# Fitting a nanobody to the helical surface of a Sel1 repeat protein

A surface built from helices poses a chemical problem for a binder. Most of its backbone groups are already paired with one another, so a partner has to cover the exposed nonpolar side chains and find the polar groups still available, without burying a charge that has no counterpart. The target here is a bacterial Sel1 repeat family protein, and the site mixes aliphatic residues with arginines and glutamates, on helices bordered by loops. The binder is a nanobody (VHH). All structures and outcomes below are computed predictions, not assay measurements.

Target sequence: MDAEVRQLMEQASRGHPASQRELAARFFYGRGVERSVAEATGWLVLAALGGDEGAKHLLRQLCTRNMLNIPLPRRALD

Starting nanobody: QVQLQESGGGLVQAGGSLRLSCAASGNISSIKTMGWYRQAPGKERELVASINSRGITNYADSVKGRFTISRDNAKNTVYLQMNSLKPEDTAVYYCAASEYQSGFFGLHSRSLASYWGQGTQVTVSS

Here is the predicted structure of the unmutated complex.
Amino acid sequence: MDAEVRQLMEQASRGHPASQRELAARFFYGRGVERSVAEATGWLVLAALGGDEGAKHLLRQLCTRNMLNIPLPRRALD
Amino acid sequence: QVQLQESGGGLVQAGGSLRLSCAASGNISSIKTMGWYRQAPGKERELVASINSRGITNYADSVKGRFTISRDNAKNTVYLQMNSLKPEDTAVYYCAASEYQSGFFGLHSRSLASYWGQGTQVTVSS
């Protein structure tokens, strides 16, 4: 795991929504971590619940395109 | 540093139950997630169950409905209750802990584990 991802993990762990969204992108594409769409989606949900509008937008797009196999909490789409 | 000690493994007949325990010691305040992995001979180590600091659990499809992970914060101990055991559950079971939070679904990549136990053998006879 590279140093940039480690820094994002620390920030995301503290609840920073923008860092959580960026970490989700790293998991989605497998950049500096093993690729995992499920992990990416989980971090997007946390970012959205923390008020990140970019994360809400991305979640809505993924739902619309039927790209998720995991049920989402309703509030993350509002 | 964190030390993880597994216990509770053994030999059991198919359909039986076992309860694994993993006691954490050392700098335990740094631990954010804990989980169980297993490795059968000739296979890769795979996630069985995980639990994060929020209490959110995740399970491999092969064990859903049969295994339950739980945490006793007062004892810094995580348990894996294994019911309806099958011969294919035979493996060495490893406790793992991470200093990183998992996402909302509690999933935990093997590459994010910071600490591992020595493993405990579970053998399920037919």

Numbering is sequential along each chain and follows no antibody scheme.

In the starting model, the nanobody meets the target through CDR3. Its F104 lies against target G42, V45, L46, L49 and P73, and forms a backbone-to-backbone hydrogen bond with G42. Next to it, F105 covers target T41, G42 and I70, while L107 rests on target A38 and E39. Binder Y100 and L112 both contact target M1 and M9, and Y100 also hydrogen-bonds to target R6. Binder Q101 sits against target S13 and bonds to it through its own backbone.

Each trial mutates the current lead, meaning the best design so far, and is compared with it. Mutations are always in the nanobody.

## Trial 1: F105→Y and L107→V

Together, the CDR3 mutations F105→Y and L107→V are predicted to be beneficial, and this variant becomes the current lead. Y105 keeps the ring's contacts with target T41, G42 and I70, adds V45, and hydrogen-bonds to the backbone of P71. V107 covers target A38 and E39 as leucine does. A hydroxyl reaching an available loop backbone is a plausible source of the gain, although the pairing prevents crediting either mutation alone.

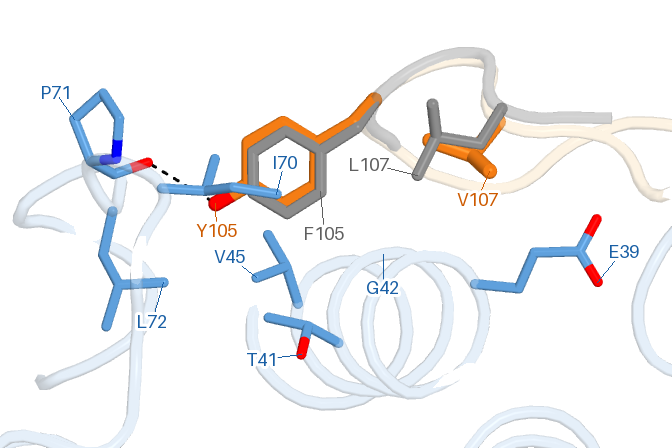
F105→Y and L107→V near target E39, T41, V45, I70 and P71, with old side chains in gray, new ones in orange and target residues in blue. In every panel, a dashed line is a polar contact in that particular model; some don't hold up in repeat predictions, and the text doesn't count them.

## Trial 2: G103→H and F104→H

With G103→H and F104→H in CDR3, the variant scores far below the current lead. Before the change, G103 only grazes target G42, W43 and L46, while F104 covers the nonpolar patch around V45 and L46. The variant cannot be placed reliably on the target, so its contacts are unknown. Crowding at 103 and a more polar ring at 104 could each contribute.

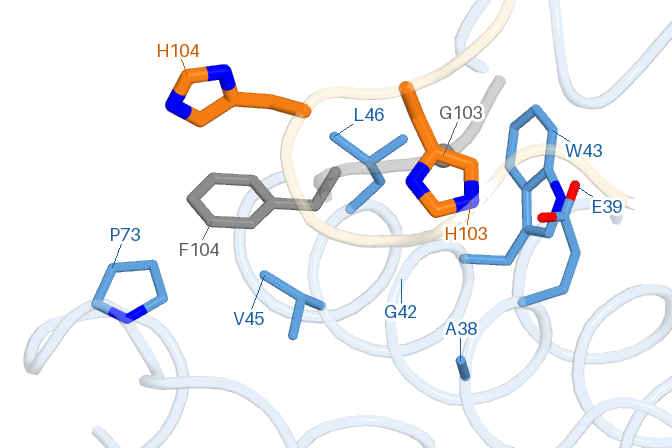
G103→H and F104→H with target G42, W43, V45, L46 and P73.

## Trial 3: G103→W

On its own, G103→W is predicted to be strongly deleterious. Glycine's light contact with target G42, W43 and L46 gives way to a model with no dependable binding orientation. Since F104 is retained, a large residue at 103 is enough to cause the drop. The loop probably passes too close to the helix to admit an indole, or needs a backbone conformation that glycine adopts most easily.

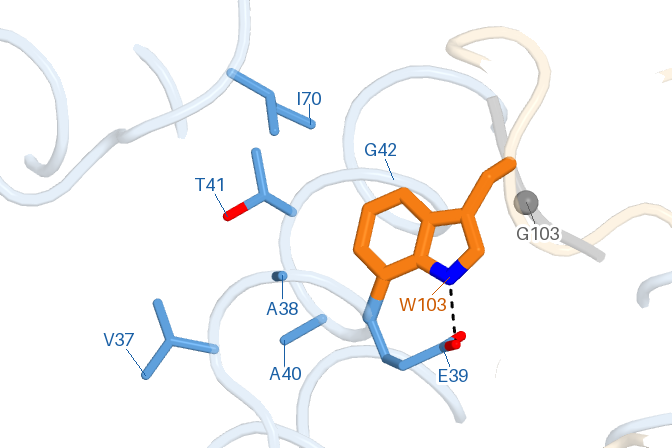
G103→W beside target residues V37 through G42 and I70.

## Trial 4: G103→E and F104→D

The variant carrying G103→E and F104→D is expected to be a much weaker binder. It has no trustworthy arrangement on the target. If the loop stayed in place, the carboxylates would face target G42, W43, V45 and L46, where shedding their water would likely bring little compensation. The glycine and the phenyl ring are also lost, so charge is only one possible cause.

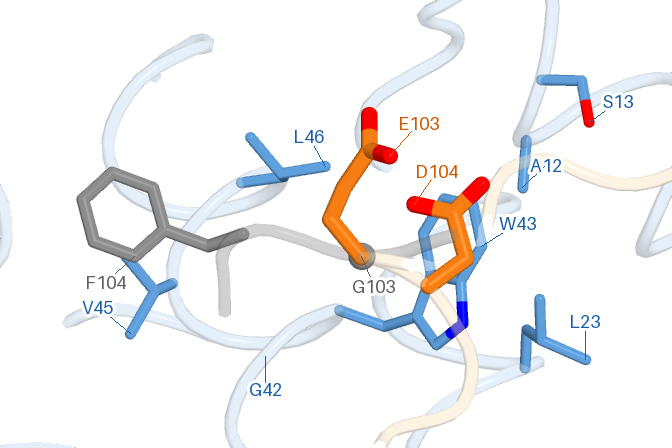
G103→E and F104→D, overlaid on the earlier design's pose, near target G42, W43, V45 and L46.

## Trial 5: F104→L and H108→S

Combining F104→L with H108→S gives a design that scores below the current lead. F104 spreads across the target patch from G42 to P73, whereas H108, also in CDR3, merely brushes target E39. The placement of the variant is too uncertain to read new contacts from it. Losing the ring looks like the larger disturbance, but this trial cannot separate the two.

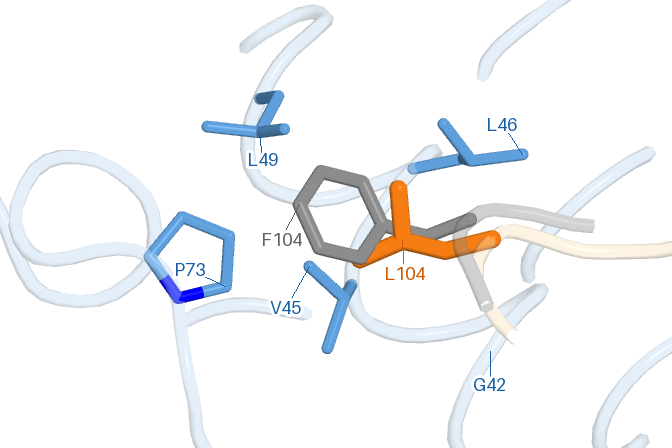
F104→L with target G42, V45, L46, L49 and P73.

## Trial 6: V107→I and A113→F

With V107→I and A113→F in CDR3, the nanobody is predicted to bind much more tightly, and both mutations enter the current lead. The local contacts do not explain this. Where V107 rests on target A38 and E39, I107 only skims E39, and neither alanine nor phenylalanine at 113 touches the target consistently.

The gains appear elsewhere: R54 in CDR2 now hydrogen-bonds to the backbone of target S13, and binder H108 settles against target A38. This suggests a shift in loop shape or docking angle, which either mutation might cause.

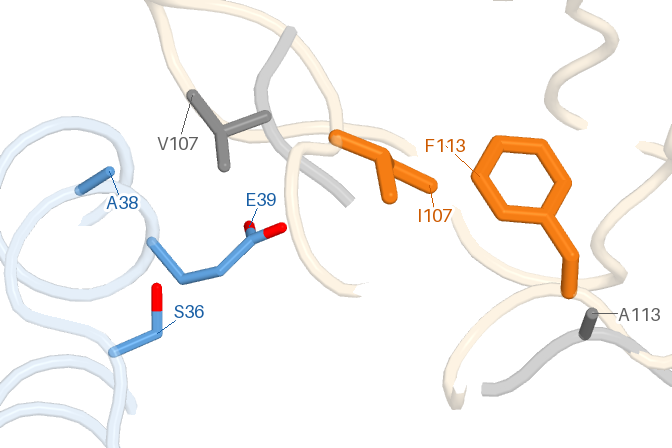
V107→I and A113→F with target S36, A38 and E39.

## Trial 7: F104→L

F104→L, now made alone, is predicted to be deleterious. Leucine preserves the backbone hydrogen bond with target G42 and the packing against G42, V45, L46 and P73, but it does not reach L49. Binder Y105 also loses target V45, while binder H108 picks up target E39. Hydrophobicity alone seems insufficient here, and the longer, flat phenyl group may both span the patch and help position its neighbor.

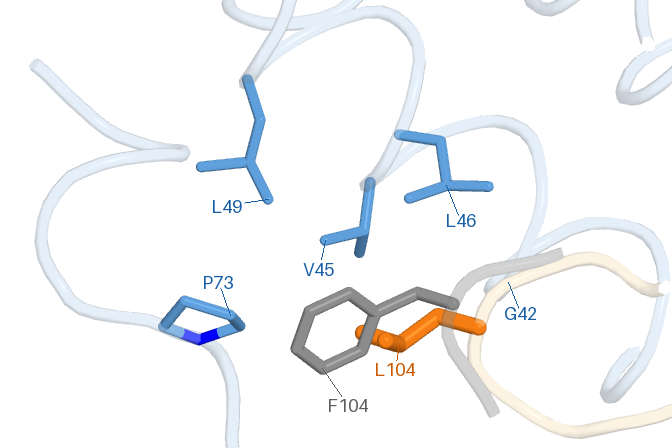
F104→L against target G42, V45, L46, L49 and P73.

## Trial 8: N58→G

The CDR2 mutation N58→G scores above the current lead and is carried forward. Neither residue at 58 makes a persistent target contact, so the effect is presumably indirect. Nearby, binder I56 comes to rest on target L46, while binder Y100 loses its hydrogen bond to target R6. Glycine may let CDR2 adjust enough to bring I56 onto the edge of the nonpolar patch.

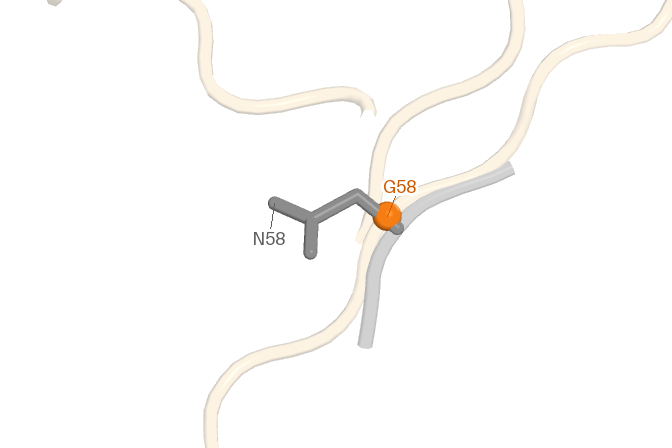
N58→G, with no target residue close enough to be drawn.

## Trial 9: F104→K and L112→N

Introducing F104→K and L112→N yields a variant predicted to bind far more weakly. In the current lead, F104 covers the patch around target V45 and L46, and L112 lies on target M1 and M9. No reliable complex emerges after the change. Both mutations offer polar groups to greasy surfaces, a likely mismatch at either position.

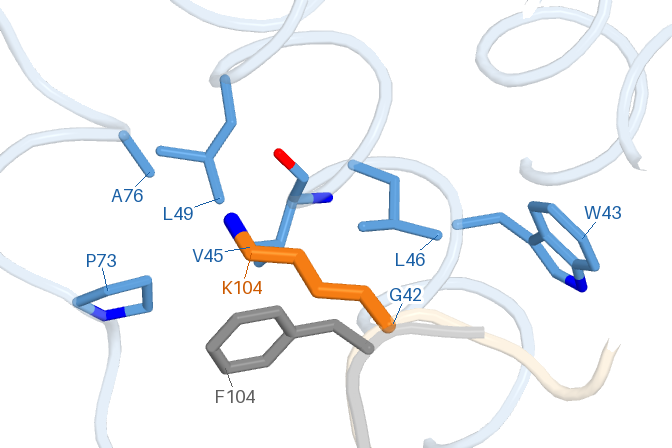
F104→K, superimposed on the earlier design's pose, near target G42, V45, L46, L49 and P73.

## Trial 10: G103→K and F104→Y

G103→K together with F104→Y is predicted to be highly deleterious. The modelled orientation is uncertain, so it is unclear whether tyrosine could keep phenylalanine's contacts with target V45, L46 and L49. A long side chain replacing glycine beside the helix would fit the crowding inferred in trial 3, though the added hydroxyl at 104 may carry its own cost.

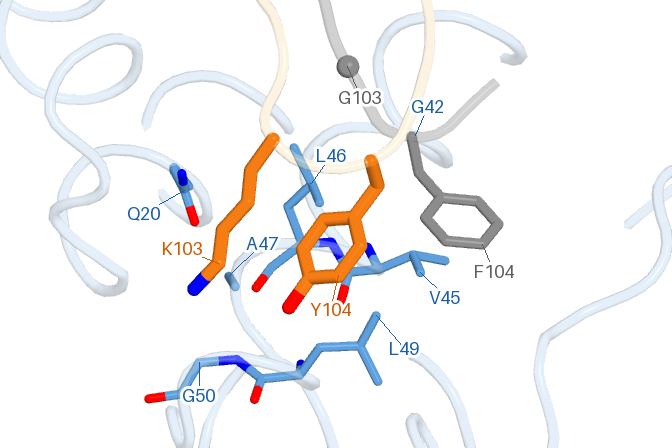
G103→K and F104→Y, placed on the earlier design's pose, with target G42, V45, L46, A47 and L49.

## Trial 11: Q101→A and Y105→F

The pair Q101→A and Y105→F scores far below the current lead. A101 touches target S13 and W43 but lacks the backbone hydrogen bond to S13. F105 retains tyrosine's packing and adds target L72, yet has no hydroxyl to bond to P71. Binder L112 also comes away from target M1 and M9. The new packing apparently cannot offset these losses, and each mutation's share remains unresolved.

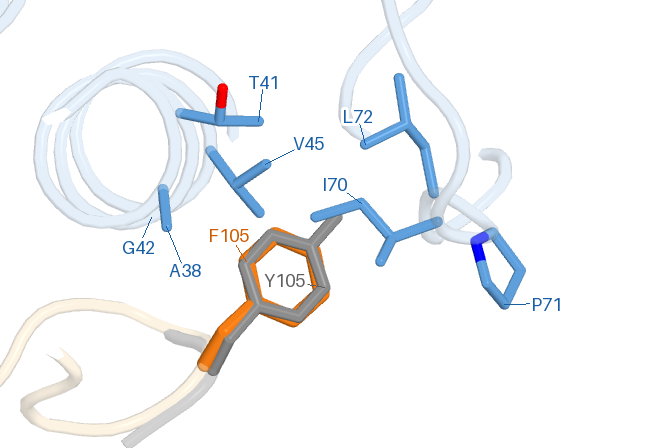
Y105→F among target T41, G42, V45, I70, P71 and L72.

## Trial 12: L112→Y

With L112→Y in CDR3, the nanobody is expected to be a weaker binder. Leucine contacts target M1 and M9, whereas tyrosine keeps only M9, and binder Y100 loses M1 as well. A compact aliphatic side chain may fit beside these methionines more easily than a rigid phenol does.

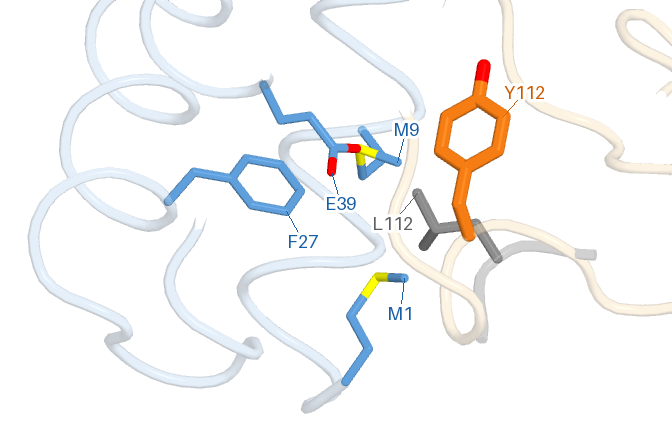
L112→Y near target M1, M9, F27 and E39.

## Trial 13: Y105→S

Y105→S is predicted to be strongly deleterious. Serine finds a hydrogen bond to the backbone of target A38 and still touches I70, but it gives up T41, G42, V45 and the bond to P71. A hydroxyl therefore seems insufficient without the ring that covers the helix and carries it out to the target loop.

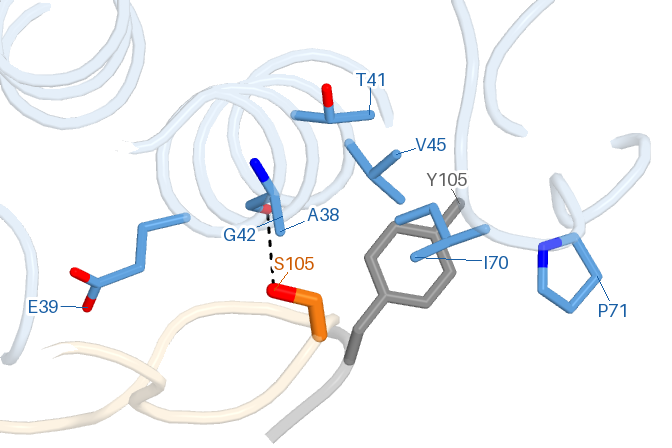
Y105→S with target A38, T41, G42, V45, I70 and P71.

## Trial 14: Y105→V

The Y105→V variant is predicted to bind much more weakly than the current lead. Valine stays against target G42 and I70 but loses T41, V45 and the P71 hydrogen bond, and binder I56 slips off target L46. Taken with serine, this suggests that a short side chain, polar or nonpolar, leaves too much of this surface uncovered.

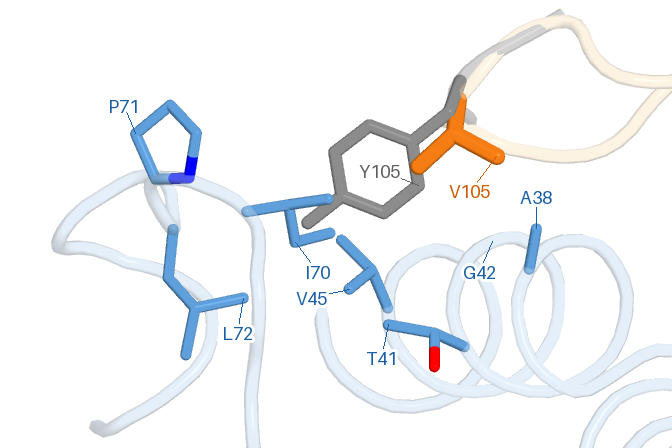
Y105→V with target T41, G42, V45, I70 and P71.

## Trial 15: R54→N and S102→M

R54→N in CDR2, paired with S102→M in CDR3, scores far below the current lead. R54 ordinarily bonds to the backbone of target S13, and S102 sits just within reach of target W43 and L46. The variant has no well-defined position on the target. Asparagine may be too short to replace arginine, or methionine too large for the space at 102.

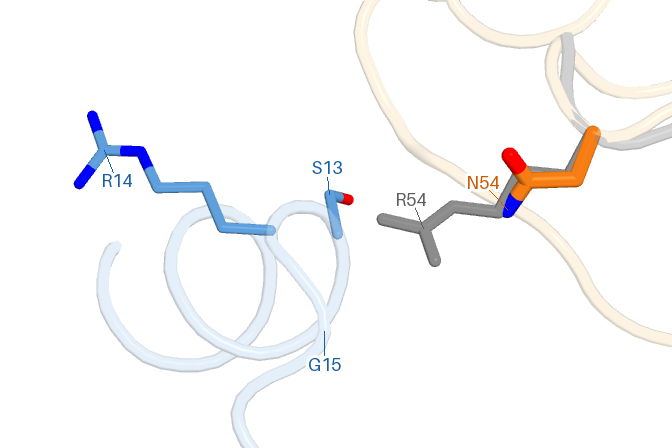
R54→N, overlaid on the earlier design's pose, near target S13, R14 and G15.

## Trial 16: R54→Q and S102→V

At the same positions, R54→Q and S102→V are expected to make a far weaker binder. Again the model is too uncertain to show what becomes of the bond to target S13 or the light contact with W43 and L46. Glutamine lacks arginine's reach and charge, and branched valine could strain the loop. Because both positions change in both trials, either could be the sensitive one.

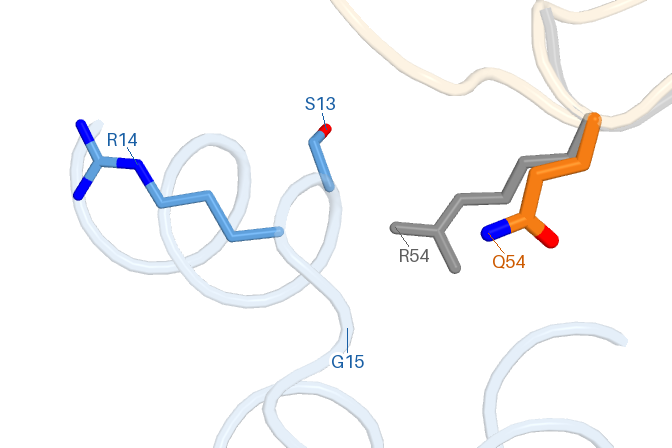
R54→Q, superimposed on the earlier design's pose, beside target S13, R14 and G15.

## Trial 17: Q101→I

The single mutation Q101→I is predicted to be deleterious. Like alanine in trial 11, isoleucine contacts target S13 and W43 but loses the hydrogen bond to S13. Binder I56 also leaves target L46. Since that hydrogen bond comes from the binder's backbone, glutamine probably helps by supporting a suitable loop geometry.

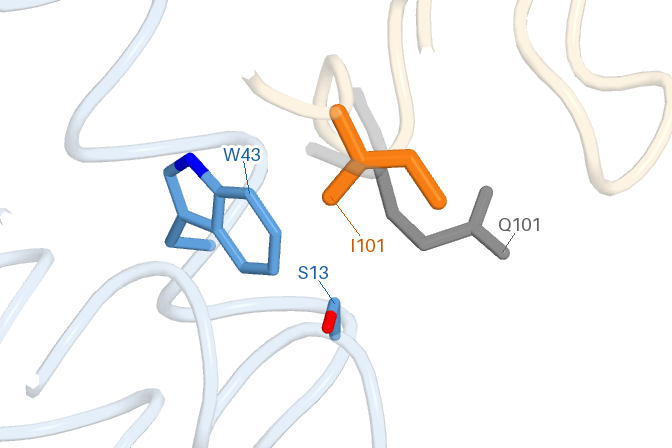
Q101→I beside target S13 and W43.

## Trial 18: Y100→W and I107→L

Y100→W with I107→L is predicted to be neutral, and the current lead is retained. Tryptophan keeps target M1 and M9 and extends onto R6 and E10. Meanwhile I107, which rests on target A38 in the current lead, gives way to a leucine that only brushes A38 and E39, and binder L112 loses target M9. The gains and losses may cancel, or both positions may simply tolerate similar side chains.

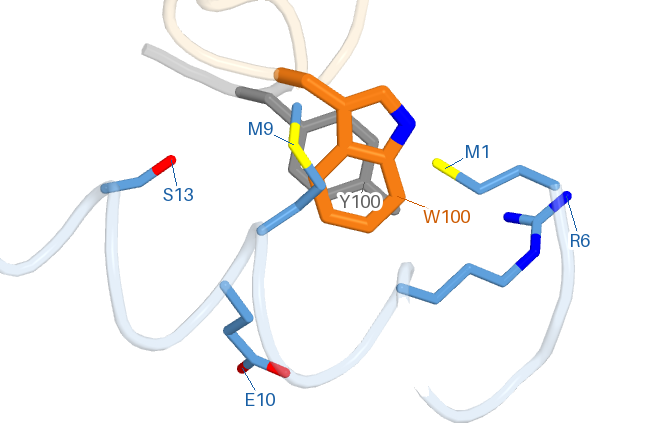
Y100→W with target M1, R6, M9, E10 and S13.

## Trial 19: I56→H

After I56→H in CDR2, the nanobody is predicted to bind more weakly. Isoleucine lies against target L46, while histidine hardly reaches it. Binder I107 gains contact with target E39, without making up the difference. A polar imidazole is probably a poorer partner for that leucine than an aliphatic side chain.

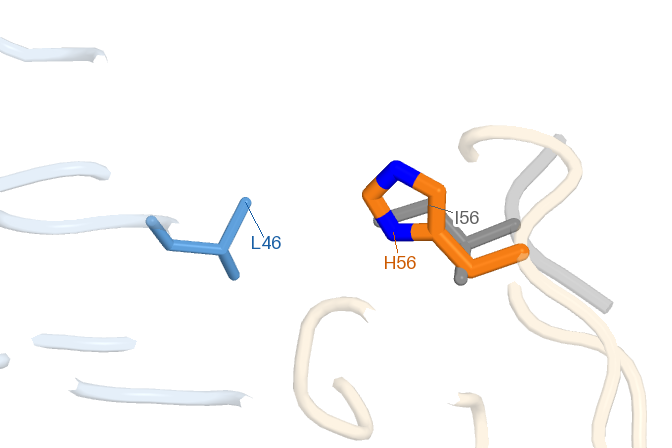
I56→H beside target L46.

## The resulting design

The best design overall is the lead established in trial 8. It differs from the start by N58→G, F105→Y, L107→I (by way of valine) and A113→F. It is predicted to bind much more tightly than the starting nanobody, although its interface is modelled with only moderate confidence.

Final nanobody: QVQLQESGGGLVQAGGSLRLSCAASGNISSIKTMGWYRQAPGKERELVASINSRGITGYADSVKGRFTISRDNAKNTVYLQMNSLKPEDTAVYYCAASEYQSGFYGIHSRSLFSYWGQGTQVTVSS

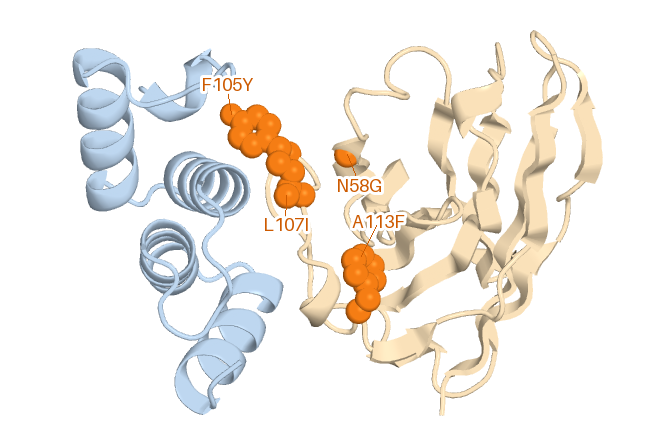
The whole final complex, with the target in pale blue, the nanobody in pale orange and side chains that differ from the start as orange spheres.

## What this target wants from a binder

The predictions favor adjacent aromatic residues over the target helix around G42. Phenylalanine at binder position 104 spans target V45, L46, L49 and P73 while its backbone bonds to G42. Tyrosine at 105 covers target T41, G42, V45 and I70 and hydrogen-bonds to the backbone of P71. Glycine is favored just before them, at 103, though only its replacement by tryptophan is tested alone.

Around this core, the models favor aliphatic side chains on nonpolar partners, with binder I56 on target L46 and binder L112 on target M1 and M9. Position 100 appears to accept tyrosine or tryptophan, and 107 a branched aliphatic residue. The polar links run from binder R54 and Q101 to target S13, and from binder S109, which is never mutated, to target E39. Binder G58 and F113 make no steady target contact and may shape the loops, but only G58 has an isolated predicted benefit.

The predictions argue against bulk at 103, short side chains at 105, leucine at 104, isoleucine at 101, tyrosine at 112 and histidine at 56. Paired mutations also caution against polar or charged residues at 104, and against replacing R54 and S102 together. Overall, they favor nonpolar packing of the right shape that leaves the backbone hydrogen bonds intact.